Target, the crossover junction endodeoxyribonuclease RusA from Gammaproteobacteria: MYRLVLPFPPSNNTYYRHVDNKVVLSKKGRLYKADVAKVLESYGYARLMIDKPVICRLELYRPDKKKKWDSDNYFKGVYDSLSHAGFWVDDHLVVESQARKMEPDGLGRVVVNVDYDMGNTF

Starting binder, a 64-residue minibinder: MSEKIKELKKILKELEKIEKEAVKFARANKKISKVDAMVILQAVANLIQLVEEMIKEEEEKEQQ

Co-folded model of the target and the binder:
């Protein structure tokens, strides 16, 4: 079980941009990805290369008091950044994703809970 | 419940209070970067996880 404390992510639509019929990483996306790599390196979770199925749950603490927003718009930036830092081999390993809105407390962040999936049962 | 488990649970409650104080400190201190704030909060989360693992190990010993 891993519990990661990361900066609040840009939304999926902010993490990527559309330029001339291509999808590219935005400036905010590049900065977020770099910040995540620094944080994971600092506490030794970079390059773990988890290679087994996982369940991933996000706890989203907004940095502002915005009341109308979609909790499912924040997975891509987090997952891409964790893949880049080498926390897991590839985010296709995530077999279940959950996001929960947390009461804002003035410090924007995402807490990422990662557990090994104990199995698919029919 | 063993005395060791009770003491570990007391420590866990104190660490949870420290976590809340660390959030308040990071929120109030504009001189700390968001990366540094996350690193500090991660250190507290790691201590909490360590104590939780110690409790689990002691509970498993009681099942033997």
């Amino acid at each position: 079980m891993y519990r990661l404390v990361l900066p609040f992510p840009p939304s999926n639509n902010t993490y990527y941009r559309h330029v001339d019929n291509k999808v590219v990483l935005s400036k905010k996306g590049r900065l977020y990805k770099a910040d995540v790599a620094k944080v994971l390196e600092s506490y030794g979770y970079a390059r773990l290369m988890i290679d087994k199925p996982v369940i991933c749950r996000l706890e989203l603490y907004r940095p502002d008091k915005k009341k109308k927003w979609d909790s499912d718009n924040y997975f891509k930036g987090v997952y891409d950044s964790l893949s880049h830092a080498g926390f897991w081999v590839d985010d296709h390993l995530v077999v279940e994703s959950q996001a929960r809105k947390m009461e804002p407390d003035g410090l924007g962040r995402v807490v990422v809970n990662v557990d090994y999936d104990m199995g698919n049962t029919f | 419940m063993s005395e060791k488990i009770k003491e570990l649970k007391k420590i866990l409650k104190e660490l949870e209070k420290i976590e809340k104080e660390a959030v308040k400190f990071a929120r109030a201190n504009k001189k700390i970067s968001k990366v540094d704030a996350m690193v500090i909060l991660q250190a507290v989360a790691n201590l909490i996880q360590l104590v939780e693992e110690m409790i689990k190990e002691e509970e498993e010993k009681e099942q033997q």

The site ran along the target's N-terminal strand (Met1 to Pro7), with a helix carrying Asp35, Val39, Ser42 and Tyr43 on one side and the loop around Leu107 on the other. The binder's second helix lay along the strand, and its first helix reached the loop. All structures and effects here came from comparing computed models, and nothing was measured. Each mutant was compared with the reference, the best design up to that point, initially the starting binder.

## Q63A

Binder Gln63, near the C-terminus, had no steady target contact. The Q63A mutant was predicted to engage the target about as strongly as the reference did. Alanine made no contact either, as expected so far from the site.

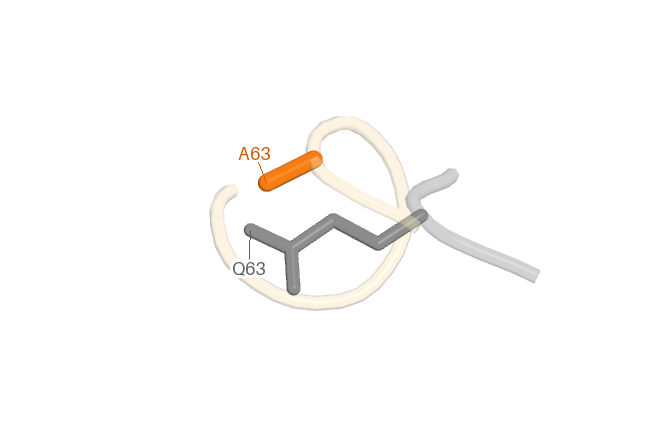
Close-up of Q63A, with the old side chain gray and the new one orange; target residues, blue elsewhere, are too distant to be drawn. Dashes in these pictures mark polar contacts in a single prediction; the description keeps to bonds found in a majority of the models.

## L41Q/Q49I

Binder Leu41 packed on target Val5, and binder Gln49 hydrogen-bonded to the target's Met1 backbone. Against the reference, this mutant's modelled binding was inferior. Gln41 touched target Val5 and Leu107, while Ile49 rested on target Arg3. A polar amide among greasy side chains or the lost hydrogen bond could have been responsible.

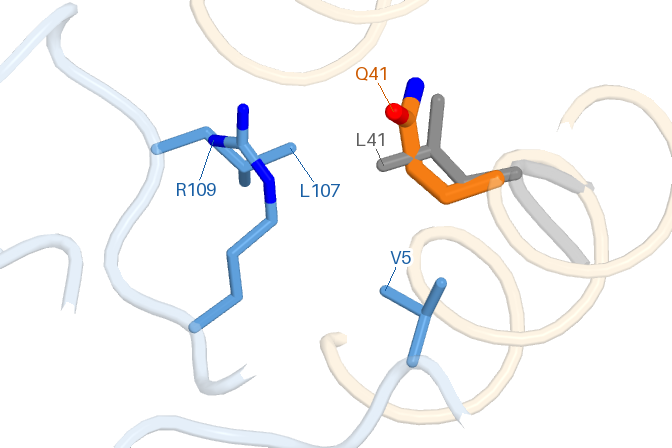
Close-up of L41Q with target Val5, Leu107 and Arg109.

## V23K/L41A

Binder Val23 sat against target Leu107, and binder Leu41 against target Val5. The computed effect on binding was strongly unfavorable. The binder had no reliable placement, so new contacts could not be read. Adding a charge while trimming a leucine may have spoiled this hydrophobic patch.

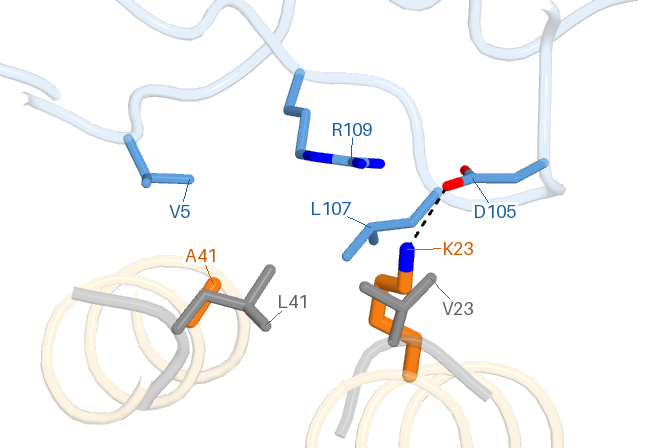
Close-up of V23K/L41A with target Val5, Asp105, Leu107 and Arg109.

## K34H

Binder Lys34 formed a salt bridge with target Asp35. K34H was predicted to make the binder neither tighter nor looser. Histidine lay against target Pro7 and Leu107 and hydrogen-bonded to the target's Gly108 backbone. Either these contacts replaced the salt bridge, or it had contributed little.

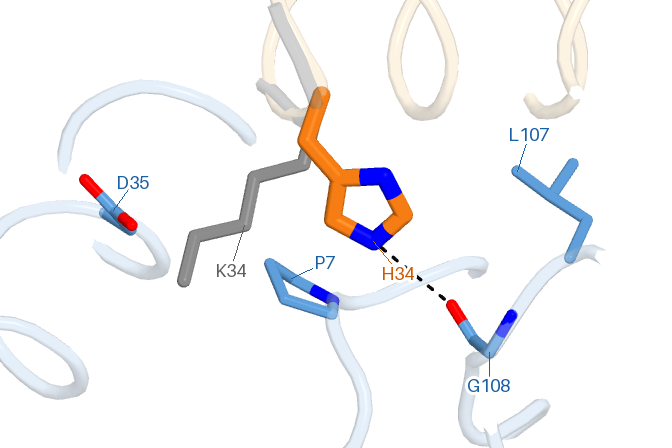
Close-up of K34H with target Pro7, Asp35, Leu107 and Gly108.

## A26G/M38I

Binder Ala26 touched target Leu107. Binder Met38 nestled among target Val5, Leu6, Pro7, Val39, Leu107 and Arg109. This pair came out weaker than the reference in the prediction. Ile38 kept most of those partners but lost Leu107, which Gly26 only grazed. Poorer coverage of that leucine was a plausible cause, although glycine also tends to destabilize helices.

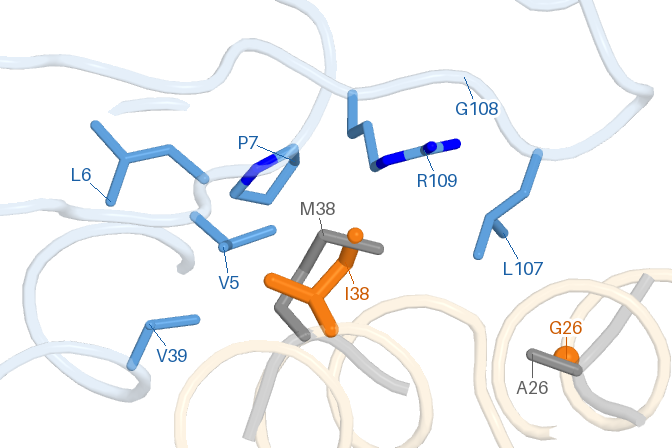
Close-up of A26G/M38I with target Val5, Leu6, Pro7, Val39, Leu107 and Arg109.

## K34Q

Binder Lys34, still paired with target Asp35 in the reference, became glutamine. With this mutation, the binder was expected to bind about as strongly. Gln34 merely brushed target Pro7 and Gly108. With so little replacing it, the salt bridge looked dispensable.

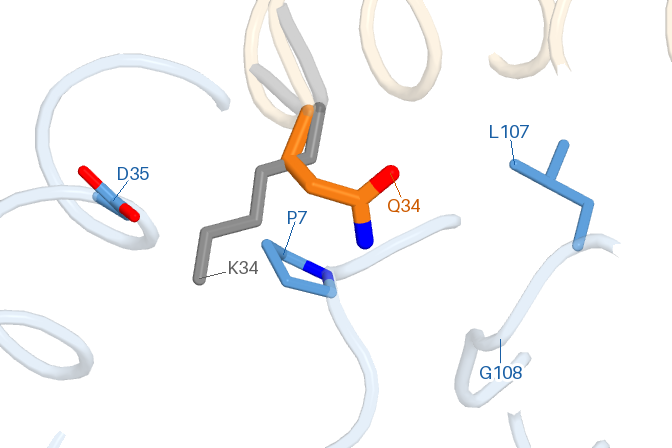
Close-up of K34Q with target Pro7, Asp35, Leu107 and Gly108.

## L41S/Q42M

Binder Leu41 leaned on target Val5. Binder Gln42 hydrogen-bonded to the backbone of target Arg3 and Val5, and both bonded to and packed against target Tyr43. The mutant engaged the target about as well as the reference in the model.

Ser41 still touched target Val5, and Met42 packed on target Leu4, Val5 and Tyr43. Binder Asn46 picked up hydrogen bonds to the target's Arg3 backbone and Tyr43, possibly covering for the missing glutamine.

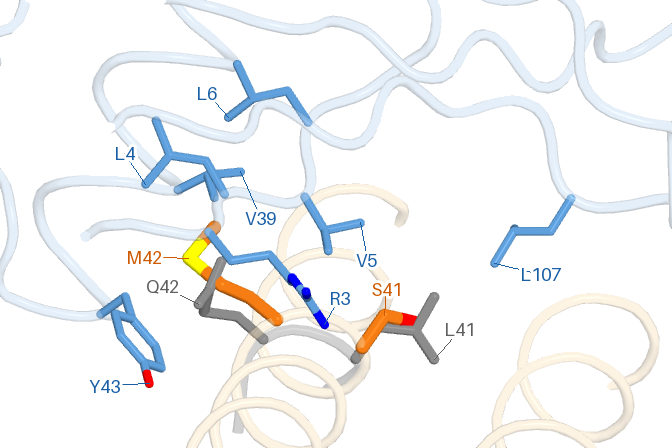
Close-up of L41S/Q42M with target Arg3, Leu4, Val5 and Tyr43.

## L41Y/N46R

Binder Leu41 contacted target Val5, while binder Asn46 only skimmed target Tyr43 and Tyr45. Predicted binding was far inferior to that of the reference. No dependable binding arrangement emerged. Both replacements were bulkier, so crowding was possible at either position.

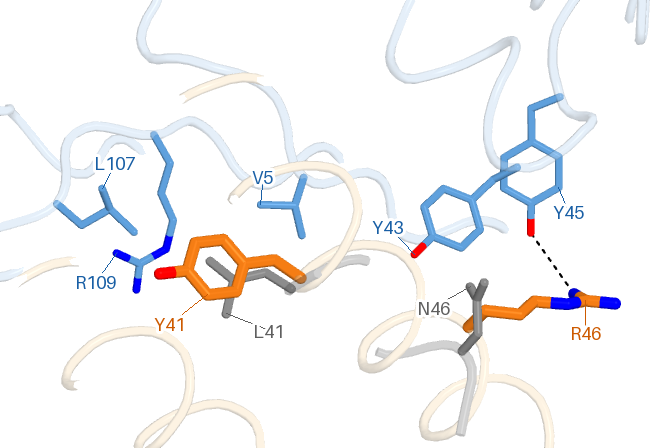
Close-up of L41Y/N46R with target Val5, Tyr43, Tyr45, Leu107 and Arg109.

## L41K

Here binder Leu41, the partner of target Val5, was changed alone. The modelled effect on binding was very unfavorable. The binder could not be docked with confidence. Lysine would have put a positive charge beside hydrophobic Val5 and near Arg109 of the target. Since neutral serine had been tolerated alongside Q42M, charge or length seemed a likelier problem than polarity alone.

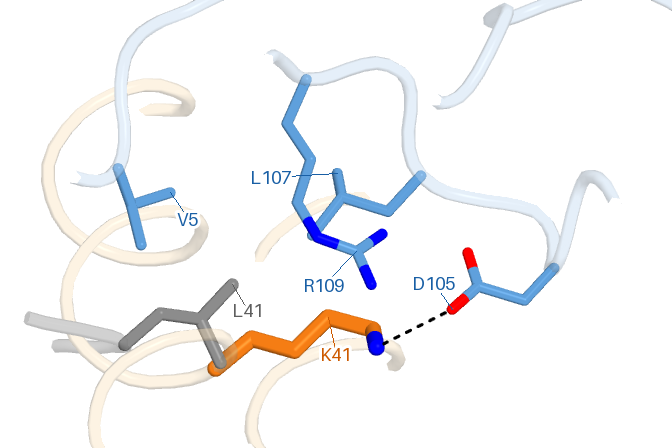
Close-up of L41K with target Val5, Asp105, Leu107 and Arg109.

## M38T/Q42R

Binder Met38 filled the hollow between the target's strand, helix and loop, and binder Gln42 bonded to the strand's backbone. M38T/Q42R likely made a much looser binder. Its position on the target was left uncertain. Threonine may have been too short for the hollow, and arginine too large or too positive near target Arg3.

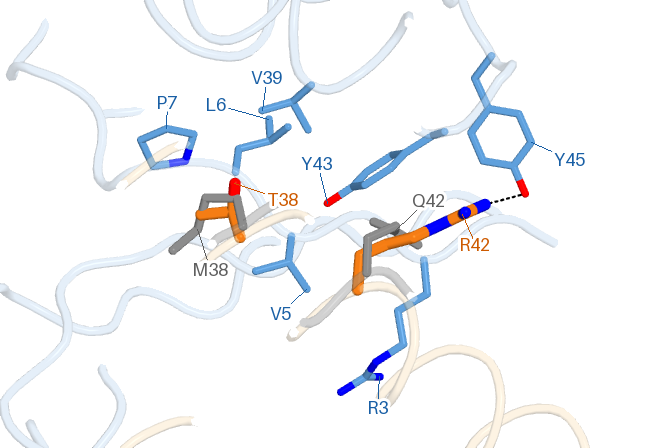
Close-up of M38T/Q42R with target Arg3, Val5, Leu6, Pro7, Val39 and Tyr43.

## M38S/L41N

Binder Met38 and Leu41 both covered target Val5, with methionine also reaching target Pro7, Val39 and Leu107. The prediction against the reference was much weaker binding. Again no trustworthy complex formed. Small polar residues at both positions probably removed too much hydrophobic surface, though their effects were not separated.

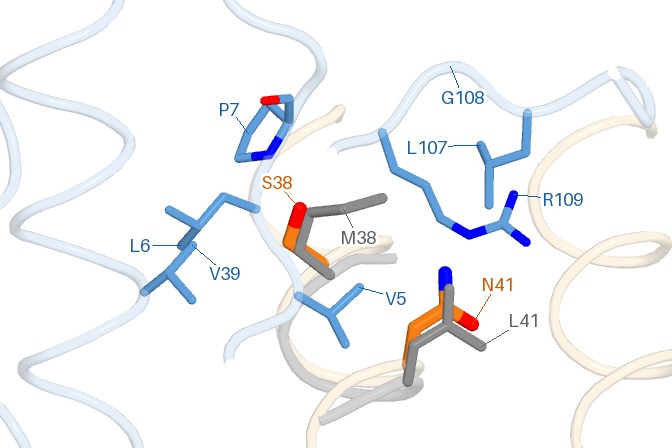
Close-up of M38S/L41N with target Val5, Leu6, Pro7, Val39, Leu107 and Arg109.

## V39I/E52M

Binder Val39 packed on target Ser42, and binder Glu52 had no stable contact. With these mutations, the binder was predicted to bind far more strongly, and it became the reference.

Ile39 reached target Val39, Ser42 and Tyr43, with a backbone hydrogen bond to Tyr43. Met52 packed on target Met1. On the binder's first helix, Glu19 gained a salt bridge with target Arg3 and Val23 met target Arg109, while Ala26 left target Leu107. Extra hydrophobic contact at separate spots may have seated the binder better, but neither mutation was tested alone.

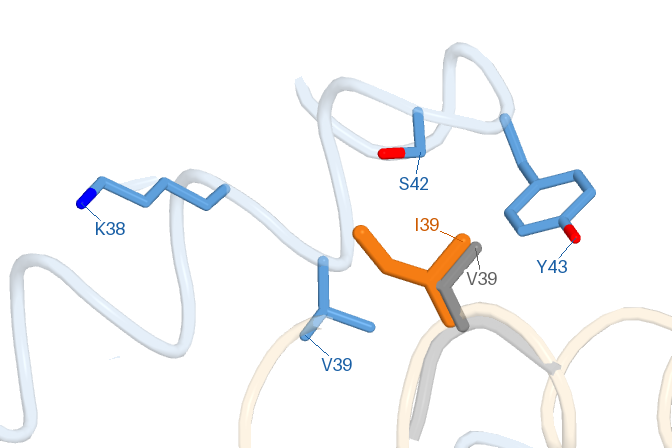
Close-up of V39I with target Lys38, Val39, Ser42 and Tyr43.

## Q49G

In the new reference, binder Gln49 hydrogen-bonded to the target's Met1 and Arg3 backbone and to its Tyr45, and packed on its Met1 and Tyr2. The Q49G mutant was computed to engage the target about as strongly. Glycine scarcely reached target Met1, so the glutamine's bonds apparently offered little net benefit.

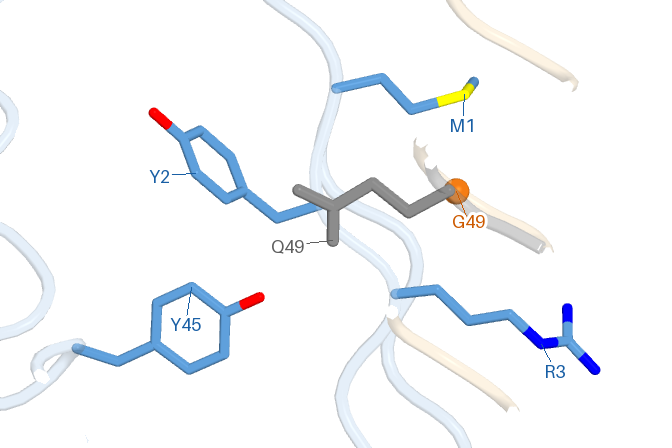
Close-up of Q49G with target Met1, Tyr2, Arg3 and Tyr45.

## M52Y/K56I

Binder Met52 rested on target Met1, which binder Lys56 touched only faintly. Modelled binding was inferior to that of the reference. Neither new residue held a contact, and binder Glu19 and Ala45 both lost target Arg3. Flexible methionine may have suited the target's N-terminus better than a rigid ring, although K56I could have contributed.

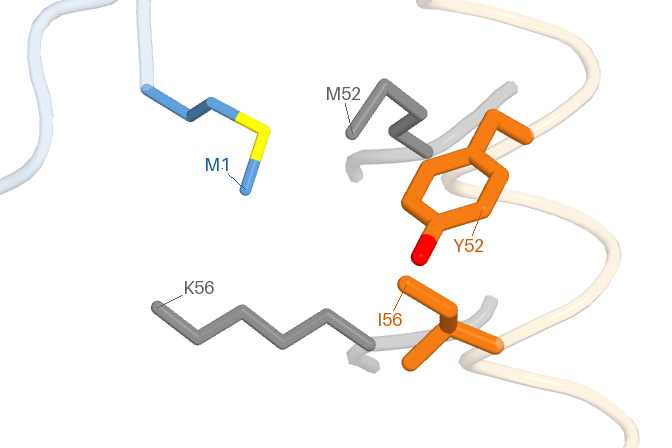
Close-up of M52Y/K56I with target Met1.

## Q49A

Binder Gln49, with its bonds to the target's N-terminal backbone and Tyr45, was cut back to alanine. The predicted effect on binding was favorable, and this mutant became the reference.

Ala49 only lightly touched target Met1, Tyr2 and Arg3, so the contacts did not explain the gain. A small residue may have let the helix settle closer, with alanine supporting helical structure better than glycine. That would also fit bulky isoleucine's poor showing alongside L41Q.

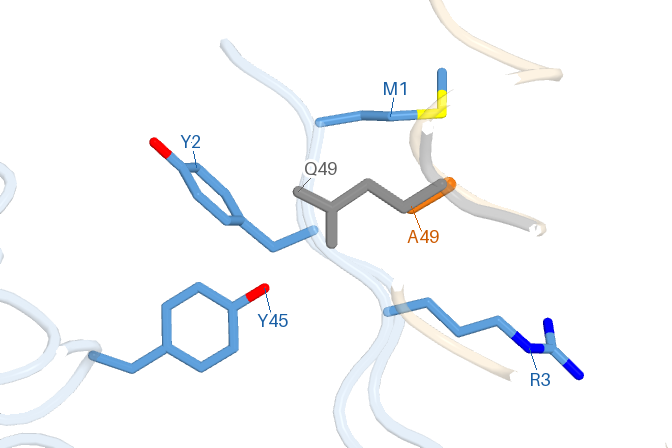
Close-up of Q49A with target Met1, Tyr2, Arg3 and Tyr45.

## A28K/E60R

Neither Ala28 nor Glu60 of the binder had a lasting target contact. In the prediction, this mutant and the reference were equivalent. Both new side chains stayed off the target, so the added positive charge presumably had little to act on.

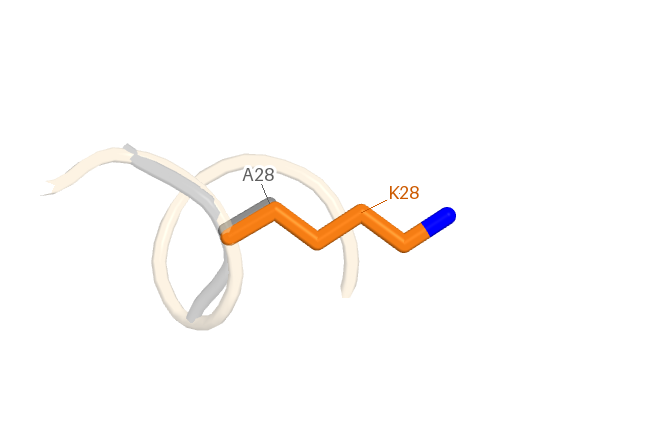
Close-up of A28K, with no target residue near enough to be drawn.

## E53Q

Binder Glu53 hydrogen-bonded to the backbone of target Met1. With E53Q, the binder was expected to bind about as strongly. Glutamine kept the bond, suggesting that it did not need a negative charge.

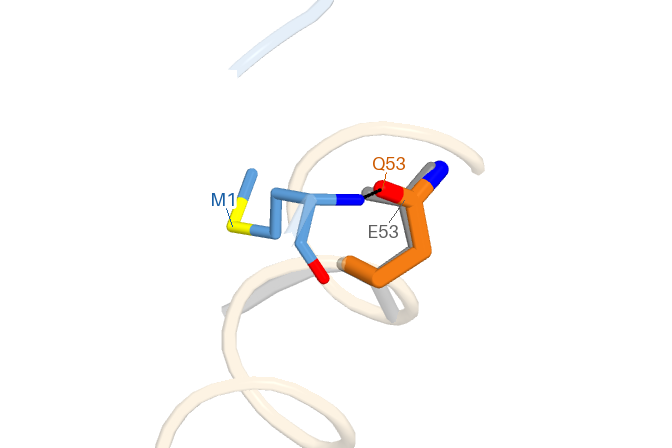
Close-up of E53Q with target Met1.

## What this target wants

The best design was V39I/Q49A/E52M, with a confidently modelled interface and far better predicted binding than the starting binder.

Final sequence: MSEKIKELKKILKELEKIEKEAVKFARANKKISKVDAMIILQAVANLIALVMEMIKEEEEKEQQ

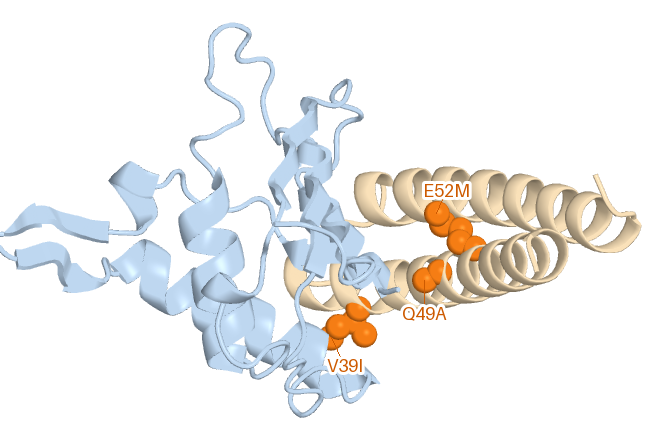
The whole final complex, with the target pale blue, the binder pale orange and the side chains that differ from the start as orange spheres.

The predictions favored a hydrophobic face along the binder's second helix. Met38 filled the hollow around target Val5, Pro7 and Val39, and Leu41 covered target Val5. Ile39 against the target's helix and Met52 against its Met1 were favored as a pair. Position 49 did best with alanine, despite giving up hydrogen bonds.

Around that face, binder Gln42 bonded to the strand's backbone, though methionine was tolerated there together with Ser41. Binder Val23 covered target Leu107, and binder Glu19 paired with target Arg3. Binder position 53 accepted an acid or an amide, and the mutations at 28, 34, 60 and 63 made little difference.

The clearest thing to avoid was lysine at binder position 41. On the weaker evidence of paired mutations, the predictions also disfavored shorter or branched residues at 38, positive charges at 23, 42 or 46, glycine at 26, and tyrosine at 41 or 52.